# An antibody Fv against an Arm DNA-binding domain

The surface this antibody covers has three parts: a stretch of strands with charged side chains and a tryptophan, a loop carrying a histidine, and one face of a helix. They belong to an Arm DNA-binding domain-containing protein from Sinorhizobium. All structures and changes in binding described here are computed, and none is measured.

The target sequence: MPINKLSDKQVRGIKKPGNHADGGNLYLRVRENGSKSFIVKATIDKNQREWTIGSYGSEEHQFSLAEARKRRDEIMAHLG

The starting Fv: VH: EVQLVQSGAEVKKPGESLKISCKGSGYTFTDHDMHWVRQAPGQRLEWMGSINTEIGQLAYNQKFKDRFVFSLDTSVSTAYLQISSLKAEDTAVYYCARDLHGSFAYWGQGTTVTVSS VL: DIQMTQSPSSVSASVGDRVTITCSASQGSGSWFNWYQQKPGKAPKLLIYHASNLQSGVPSRFSGSGSGTDFTLTISSLQPEDFATYYCQYLILMRATFGGGTKLEIK

Numbering runs sequentially along each chain, without an antibody numbering scheme. Each step makes one or two swaps in the baseline, the best design so far, and is compared with it.

## The target's helix, histidine loop and strands

Which way does light-chain W32V shift affinity? Downward, the prediction says. The CDR-L1 tryptophan lies against target R71, E74 and I75 on the helix and hydrogen-bonds to E74. Valine reaches only R71, and light-chain H50 loses its bond to that arginine. A small side chain probably leaves too much helix uncovered.

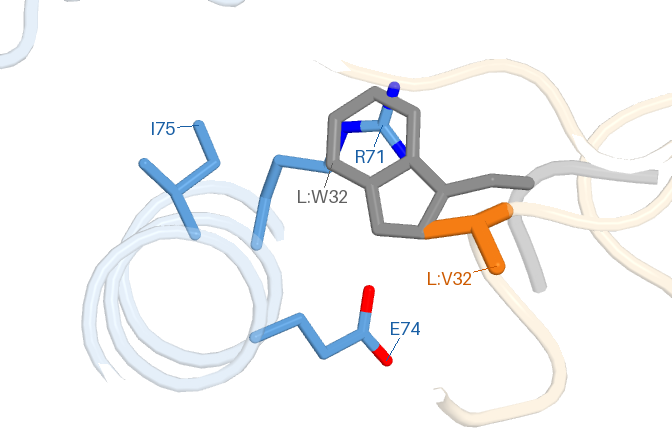
Light-chain W32V beside target R71, E74 and I75, with the old side chain gray, the new one orange and the target's residues blue. Only one of the repeated predictions is pictured each time, with dashes for its possible hydrogen bonds; a bond that most other predictions lack is treated as absent in the text.

Is heavy-chain L100E/S103I a gain-of-affinity pair? No, it reduces predicted affinity. Both CDR-H3 positions face target H61: glutamate adds a hydrogen bond, and isoleucine packs where serine only grazed. However, light-chain L93 loses touch with target H78. The cost of partly burying a charge may outweigh the new contacts.

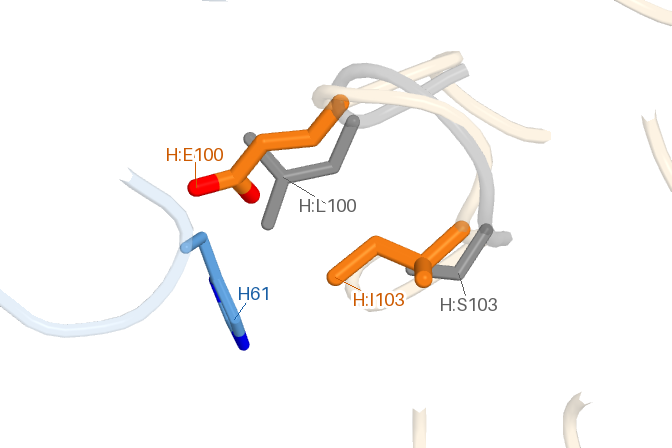
Heavy-chain L100E/S103I beside target H61.

Should heavy-chain D31E with light-chain M94L be avoided? Not necessarily; the pair is about neutral in the model. The longer acid in CDR-H1 rests against target R31 and hydrogen-bonds to N33 and S35, while leucine takes over methionine's contact with target W51. The extra bonds bring no clear benefit, so the baseline stays.

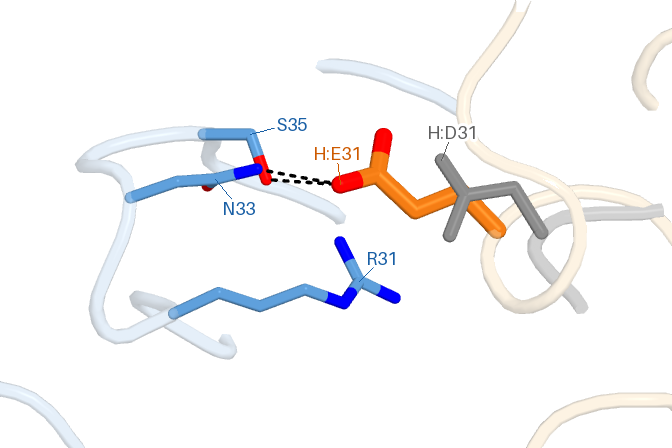
Heavy-chain D31E beside target R31, N33 and S35.

Is binding worse or better with heavy-chain L100W and light-chain S56R? Worse, as computed. Tryptophan sits against target H61, as leucine did. In CDR-L2, arginine forms a salt bridge with target E60 but gives up serine's side-chain and backbone hydrogen bonds to it. That may be a poor trade, since exposed salt bridges often contribute little, though either swap could be responsible.

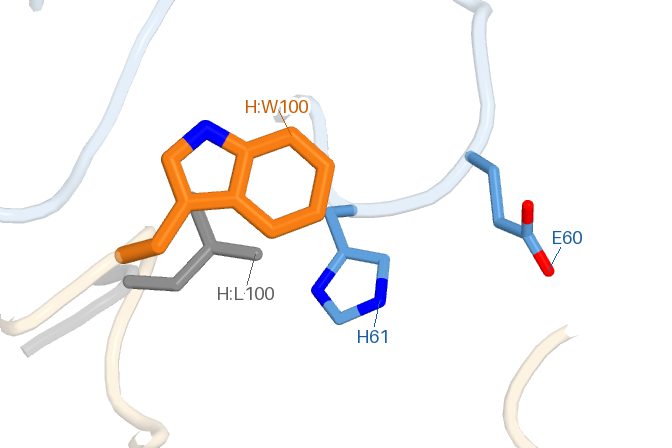
Heavy-chain L100W near target E60 and H61.

## The light-chain framework and the loops beside it

Where does heavy-chain N52G with light-chain Y49E send affinity? It likely drops a long way. Heavy-chain N52 only brushed target E50, but the framework tyrosine lay across target E60 and H61 and bonded to the H61 backbone. Neither replacement holds a contact. Losing the ring and putting an acid near E60 is the likelier cause.

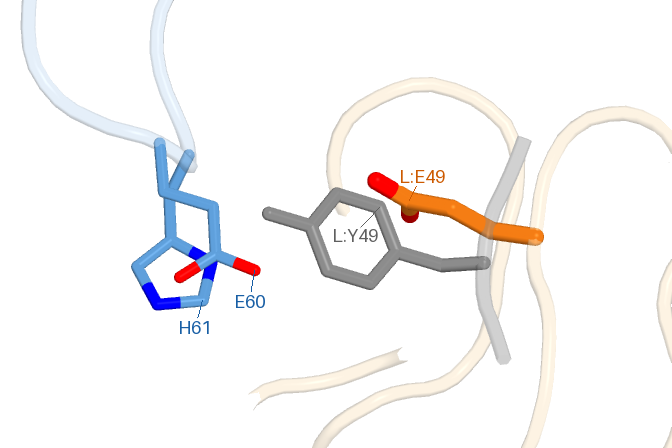
Light-chain Y49E beside target E60 and H61.

Does light-chain I92K/L93E gain affinity? No, predicted affinity falls sharply, and the complex cannot be modelled reliably. In the baseline's CDR-L3, I92 touches target H78, and L93 nestles among target W51, I75, H78 and L79. This largely hydrophobic patch presumably offers charged side chains little in return for shedding their water.

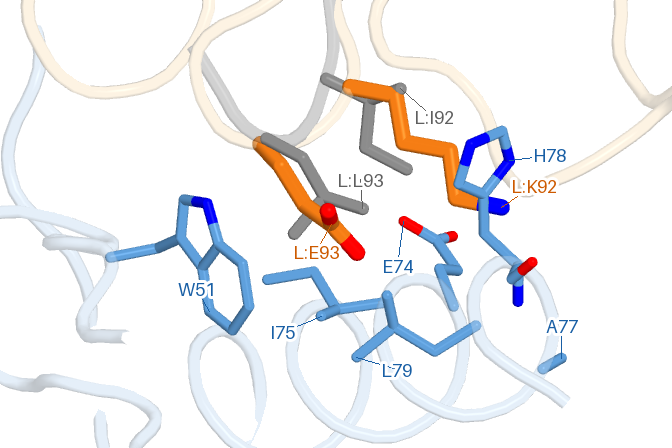
Light-chain I92K/L93E laid onto the baseline's pose, near target W51, I75, H78 and L79.

Is light-chain H50W a swap to avoid? Not necessarily; modelled binding hardly moves. The CDR-L2 histidine touches target F63 and hydrogen-bonds to R71. Tryptophan gives up that bond but spreads over target H61, F63 and R71, so broader packing may offset the loss. The baseline keeps histidine.

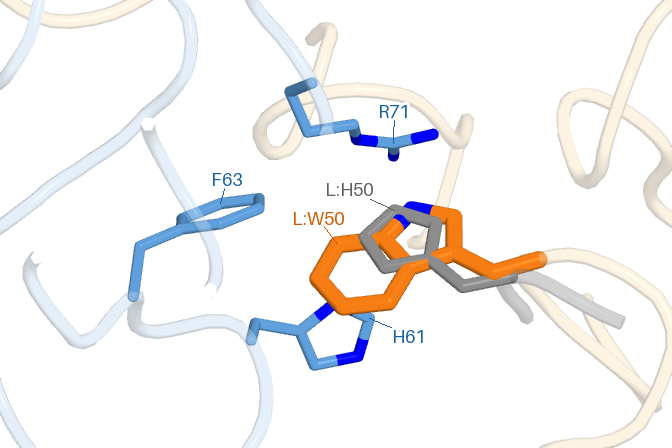
Light-chain H50W among target H61, F63 and R71.

Do heavy-chain I55R and light-chain I92K make binding worse or better? Worse, by prediction. In CDR-H2, arginine replaces packing against target E50 with a salt bridge, while lysine adds a hydrogen bond to target H78. Meanwhile light-chain W32 stops packing against target E74 and I75. The new polar contacts may come at the expense of the fit along the helix.

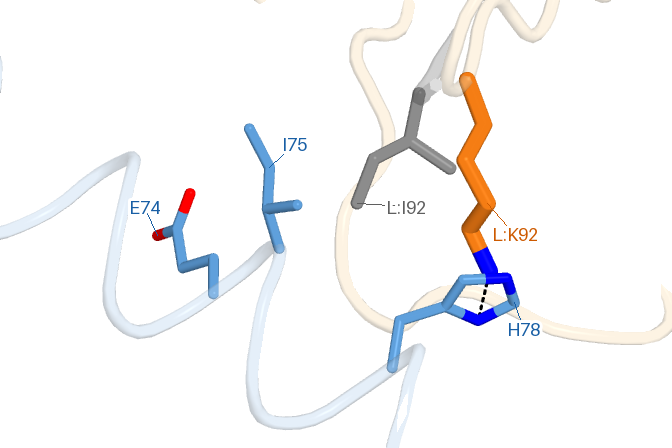
Light-chain I92K beside target E74, I75 and H78.

## CDR-H3 and its neighbours

In which direction does heavy-chain L100F with light-chain S56N move affinity? Downward, in the model. Phenylalanine preserves the contact with target H61. Asparagine keeps the backbone hydrogen bond to target E60 but lacks the one from serine's hydroxyl. That loss is a plausible cause, though the swaps are not separated.

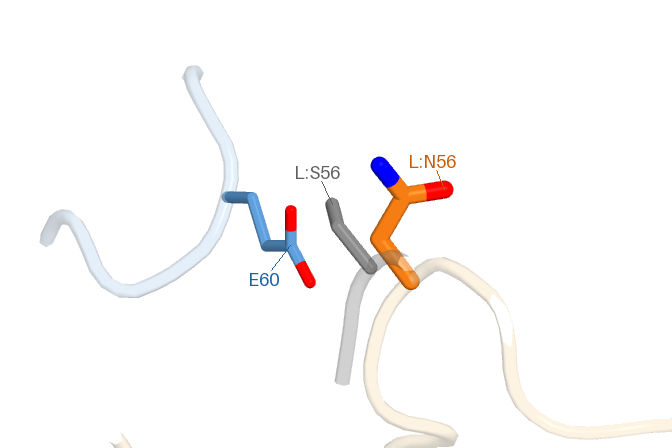
Light-chain S56N beside target E60.

Is heavy-chain H101T with light-chain S56N a gain in affinity? No, the computed affinity drops. Histidine lay against target I53 and G54, whereas threonine turns to H61 and F63 and hydrogen-bonds to H61. Light-chain N56 again lacks the side-chain bond to target E60, so threonine's own effect is unclear.

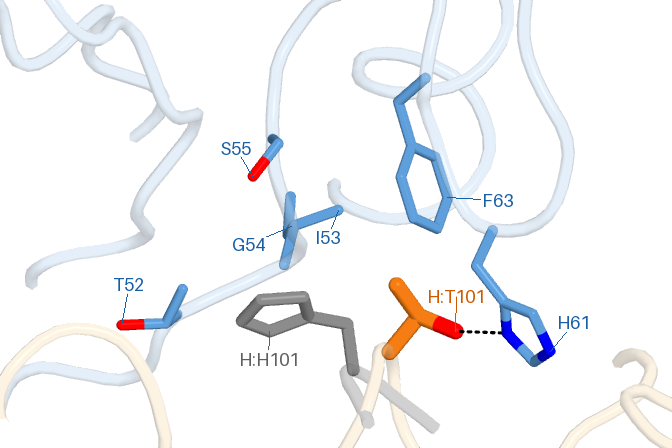
Heavy-chain H101T near target I53, G54, H61 and F63.

Should heavy-chain N52R/I55L be avoided? Not necessarily; it is predicted to be roughly neutral. Arginine only skims target E50 and W51, leucine loses isoleucine's hold on E50, and heavy-chain Q57 no longer bonds to the E50 backbone. The contacts do not explain why this costs so little. Neither swap is kept.

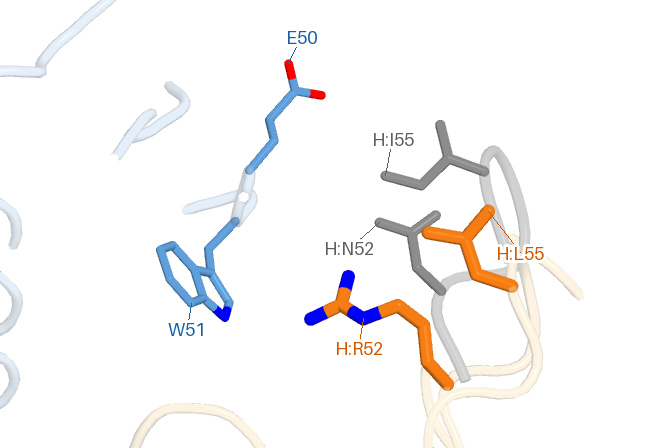
Heavy-chain N52R/I55L beside target E50 and W51.

Is binding worse or better with heavy-chain H101N? Better, according to the prediction, and this becomes the baseline. Asparagine leaves target I53, packs against G54 and F63, and hydrogen-bonds to the backbones of S55 and H61. Its amide can both donate and accept bonds, which likely suits this exposed main chain. Heavy-chain Q57 and L58 also gain bonds to target R49.

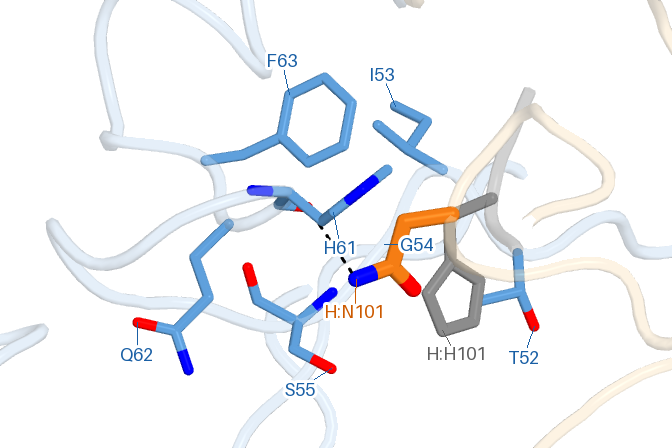
Heavy-chain H101N among target G54, S55, H61 and F63.

## Around the target's E50 and W51

Which way does heavy-chain I55L alone shift affinity? It likely drops. Leucine loses contact with target E50, and heavy-chain Q57 and L58 let go of target R49. Isoleucine branches closer to the backbone, which may help seat CDR-H2 against this strand.

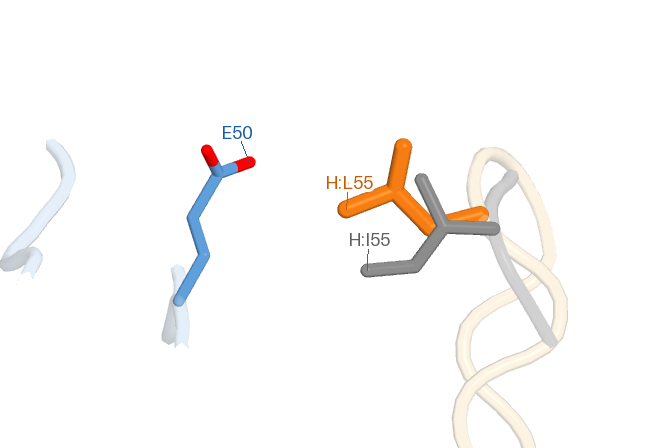
Heavy-chain I55L beside target E50.

Is light-chain G30S/M94Q a gain-of-affinity pair? Yes, predicted affinity improves, and both swaps join the baseline. Glycine grazed target E74, while serine has no lasting contact. Methionine packed against target W51, while glutamine only brushes E50 and W51. The contacts do not explain the gain, and neither swap can take the credit alone.

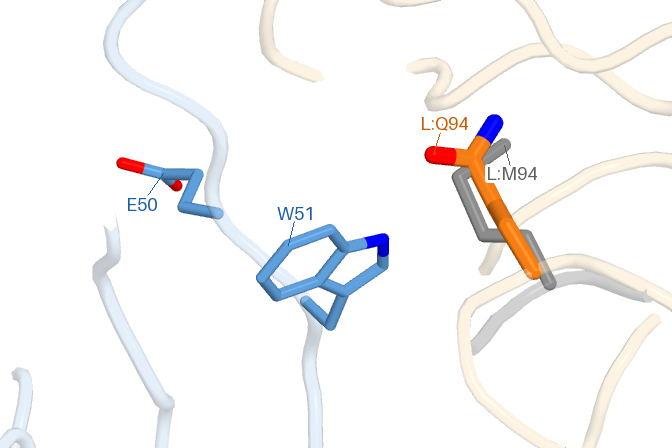
Light-chain M94Q beside target E50 and W51.

Should heavy-chain I55L be avoided on this baseline? Yes, modelled binding drops. Leucine does pack against target E50 this time, but heavy-chain N101 loses a hydrogen bond to target S55. Touching E50 is apparently not enough, and the side chain's shape may influence how the heavy chain settles.

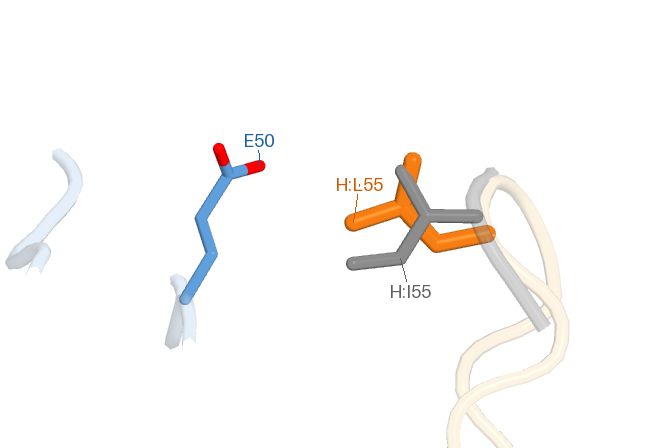
Heavy-chain I55L next to target E50.

Is binding worse or better when heavy-chain I55L comes with light-chain Y49L? Far worse, as computed. Heavy-chain L55 still meets target E50, but light-chain L49 only grazes H61, losing tyrosine's packing and its bond to the target backbone. Hydrogen bonds to target W51, S55 and E74 also disappear. The drop exceeds that of I55L alone, suggesting that an aliphatic side chain cannot stand in for this tyrosine.

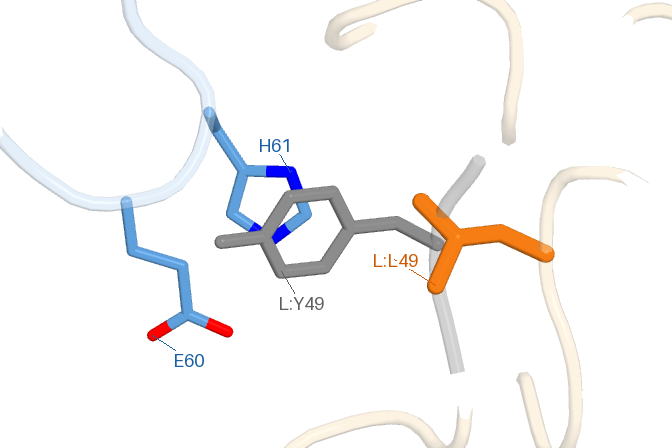
Light-chain Y49L beside target E60 and H61.

## The target's H61 and helix face

Where does heavy-chain L100Y with light-chain S31T send affinity? Upward, the model predicts, and both swaps are carried forward. Tyrosine maintains the packing on target H61, which heavy-chain N101 now joins. In CDR-L1, threonine keeps the backbone bond to target R71 but loses serine's bond to E74, while light-chain Q27 gains contact with target H78. The fit may be better overall, but ring size alone is no explanation: phenylalanine and tryptophan at heavy-chain position 100 both came in pairs predicted to weaken binding.

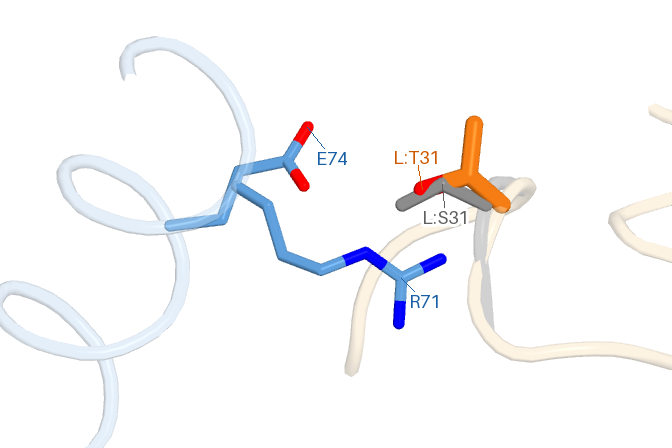
Light-chain S31T beside target R71 and E74.

Does light-chain Y90E/L91T gain affinity? No, it greatly reduces predicted affinity. Tyrosine only skimmed target H78, and glutamate makes no lasting contact. Threonine adds a backbone bond to target R71 where leucine had no contact, but light-chain Q27, S29 and T31 all lose contacts with the helix. The original CDR-L3 residues may support neighbouring CDR-L1 from within.

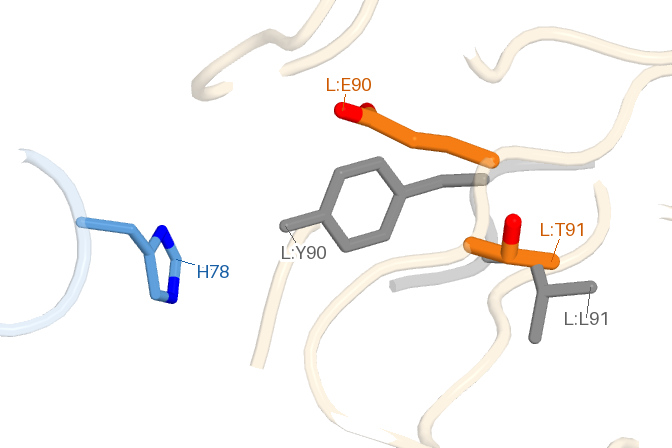
Light-chain Y90E/L91T near target H78.

## The whole interface

The best design carries heavy-chain L100Y/H101N and light-chain G30S/S31T/M94Q. It is predicted to bind far better than the starting Fv, with a confidently modelled interface.

Its sequence: VH: EVQLVQSGAEVKKPGESLKISCKGSGYTFTDHDMHWVRQAPGQRLEWMGSINTEIGQLAYNQKFKDRFVFSLDTSVSTAYLQISSLKAEDTAVYYCARDYNGSFAYWGQGTTVTVSS VL: DIQMTQSPSSVSASVGDRVTITCSASQGSSTWFNWYQQKPGKAPKLLIYHASNLQSGVPSRFSGSGSGTDFTLTISSLQPEDFATYYCQYLILQRATFGGGTKLEIK

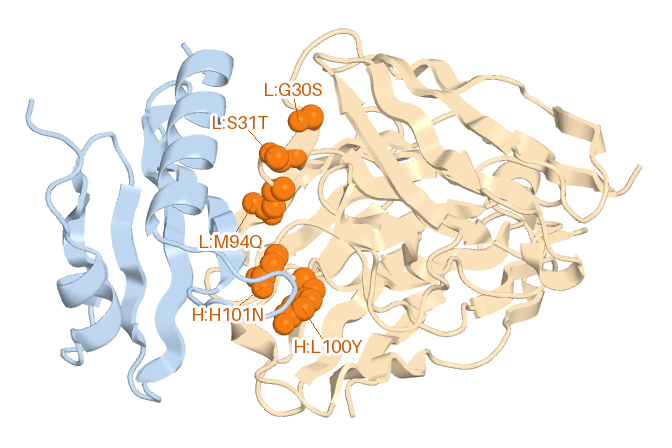
The final complex, with the target pale blue, the binder pale orange and the side chains that differ from the start as orange spheres.

Along the helix, the predictions favor a broad aromatic at light-chain position 32, covering target E74 and I75 and bonding to E74. They also favor hydrophobic side chains at light-chain 92 and 93, with L93 reaching target W51, I75 and L79. Light-chain Y90 and L91 are best left in place, although they make little direct contact.

At the target's histidine loop, they favor light-chain Y49 for both its ring and its hydrogen bond, and serine at light-chain 56 beside target E60. Light-chain 50 accepts histidine or tryptophan. Asparagine at heavy-chain 101, bonding to the target backbone, is the one predicted gain traced to a single swap. Heavy-chain Y100 and light-chain S30, T31 and Q94 are supported only in their pairs.

On the strands, the modelled interface uses an acid at heavy-chain 54 against target R29 and R31, and heavy-chain Q57 against target R49 and E50. Isoleucine is favored over leucine at heavy-chain 55.

The predictions argue against shrinking light-chain W32 or Y49 and against putting charges into the hydrophobic part of CDR-L3. They also give little reason to chase an extra salt bridge or hydrogen bond when it disturbs packing that is already there.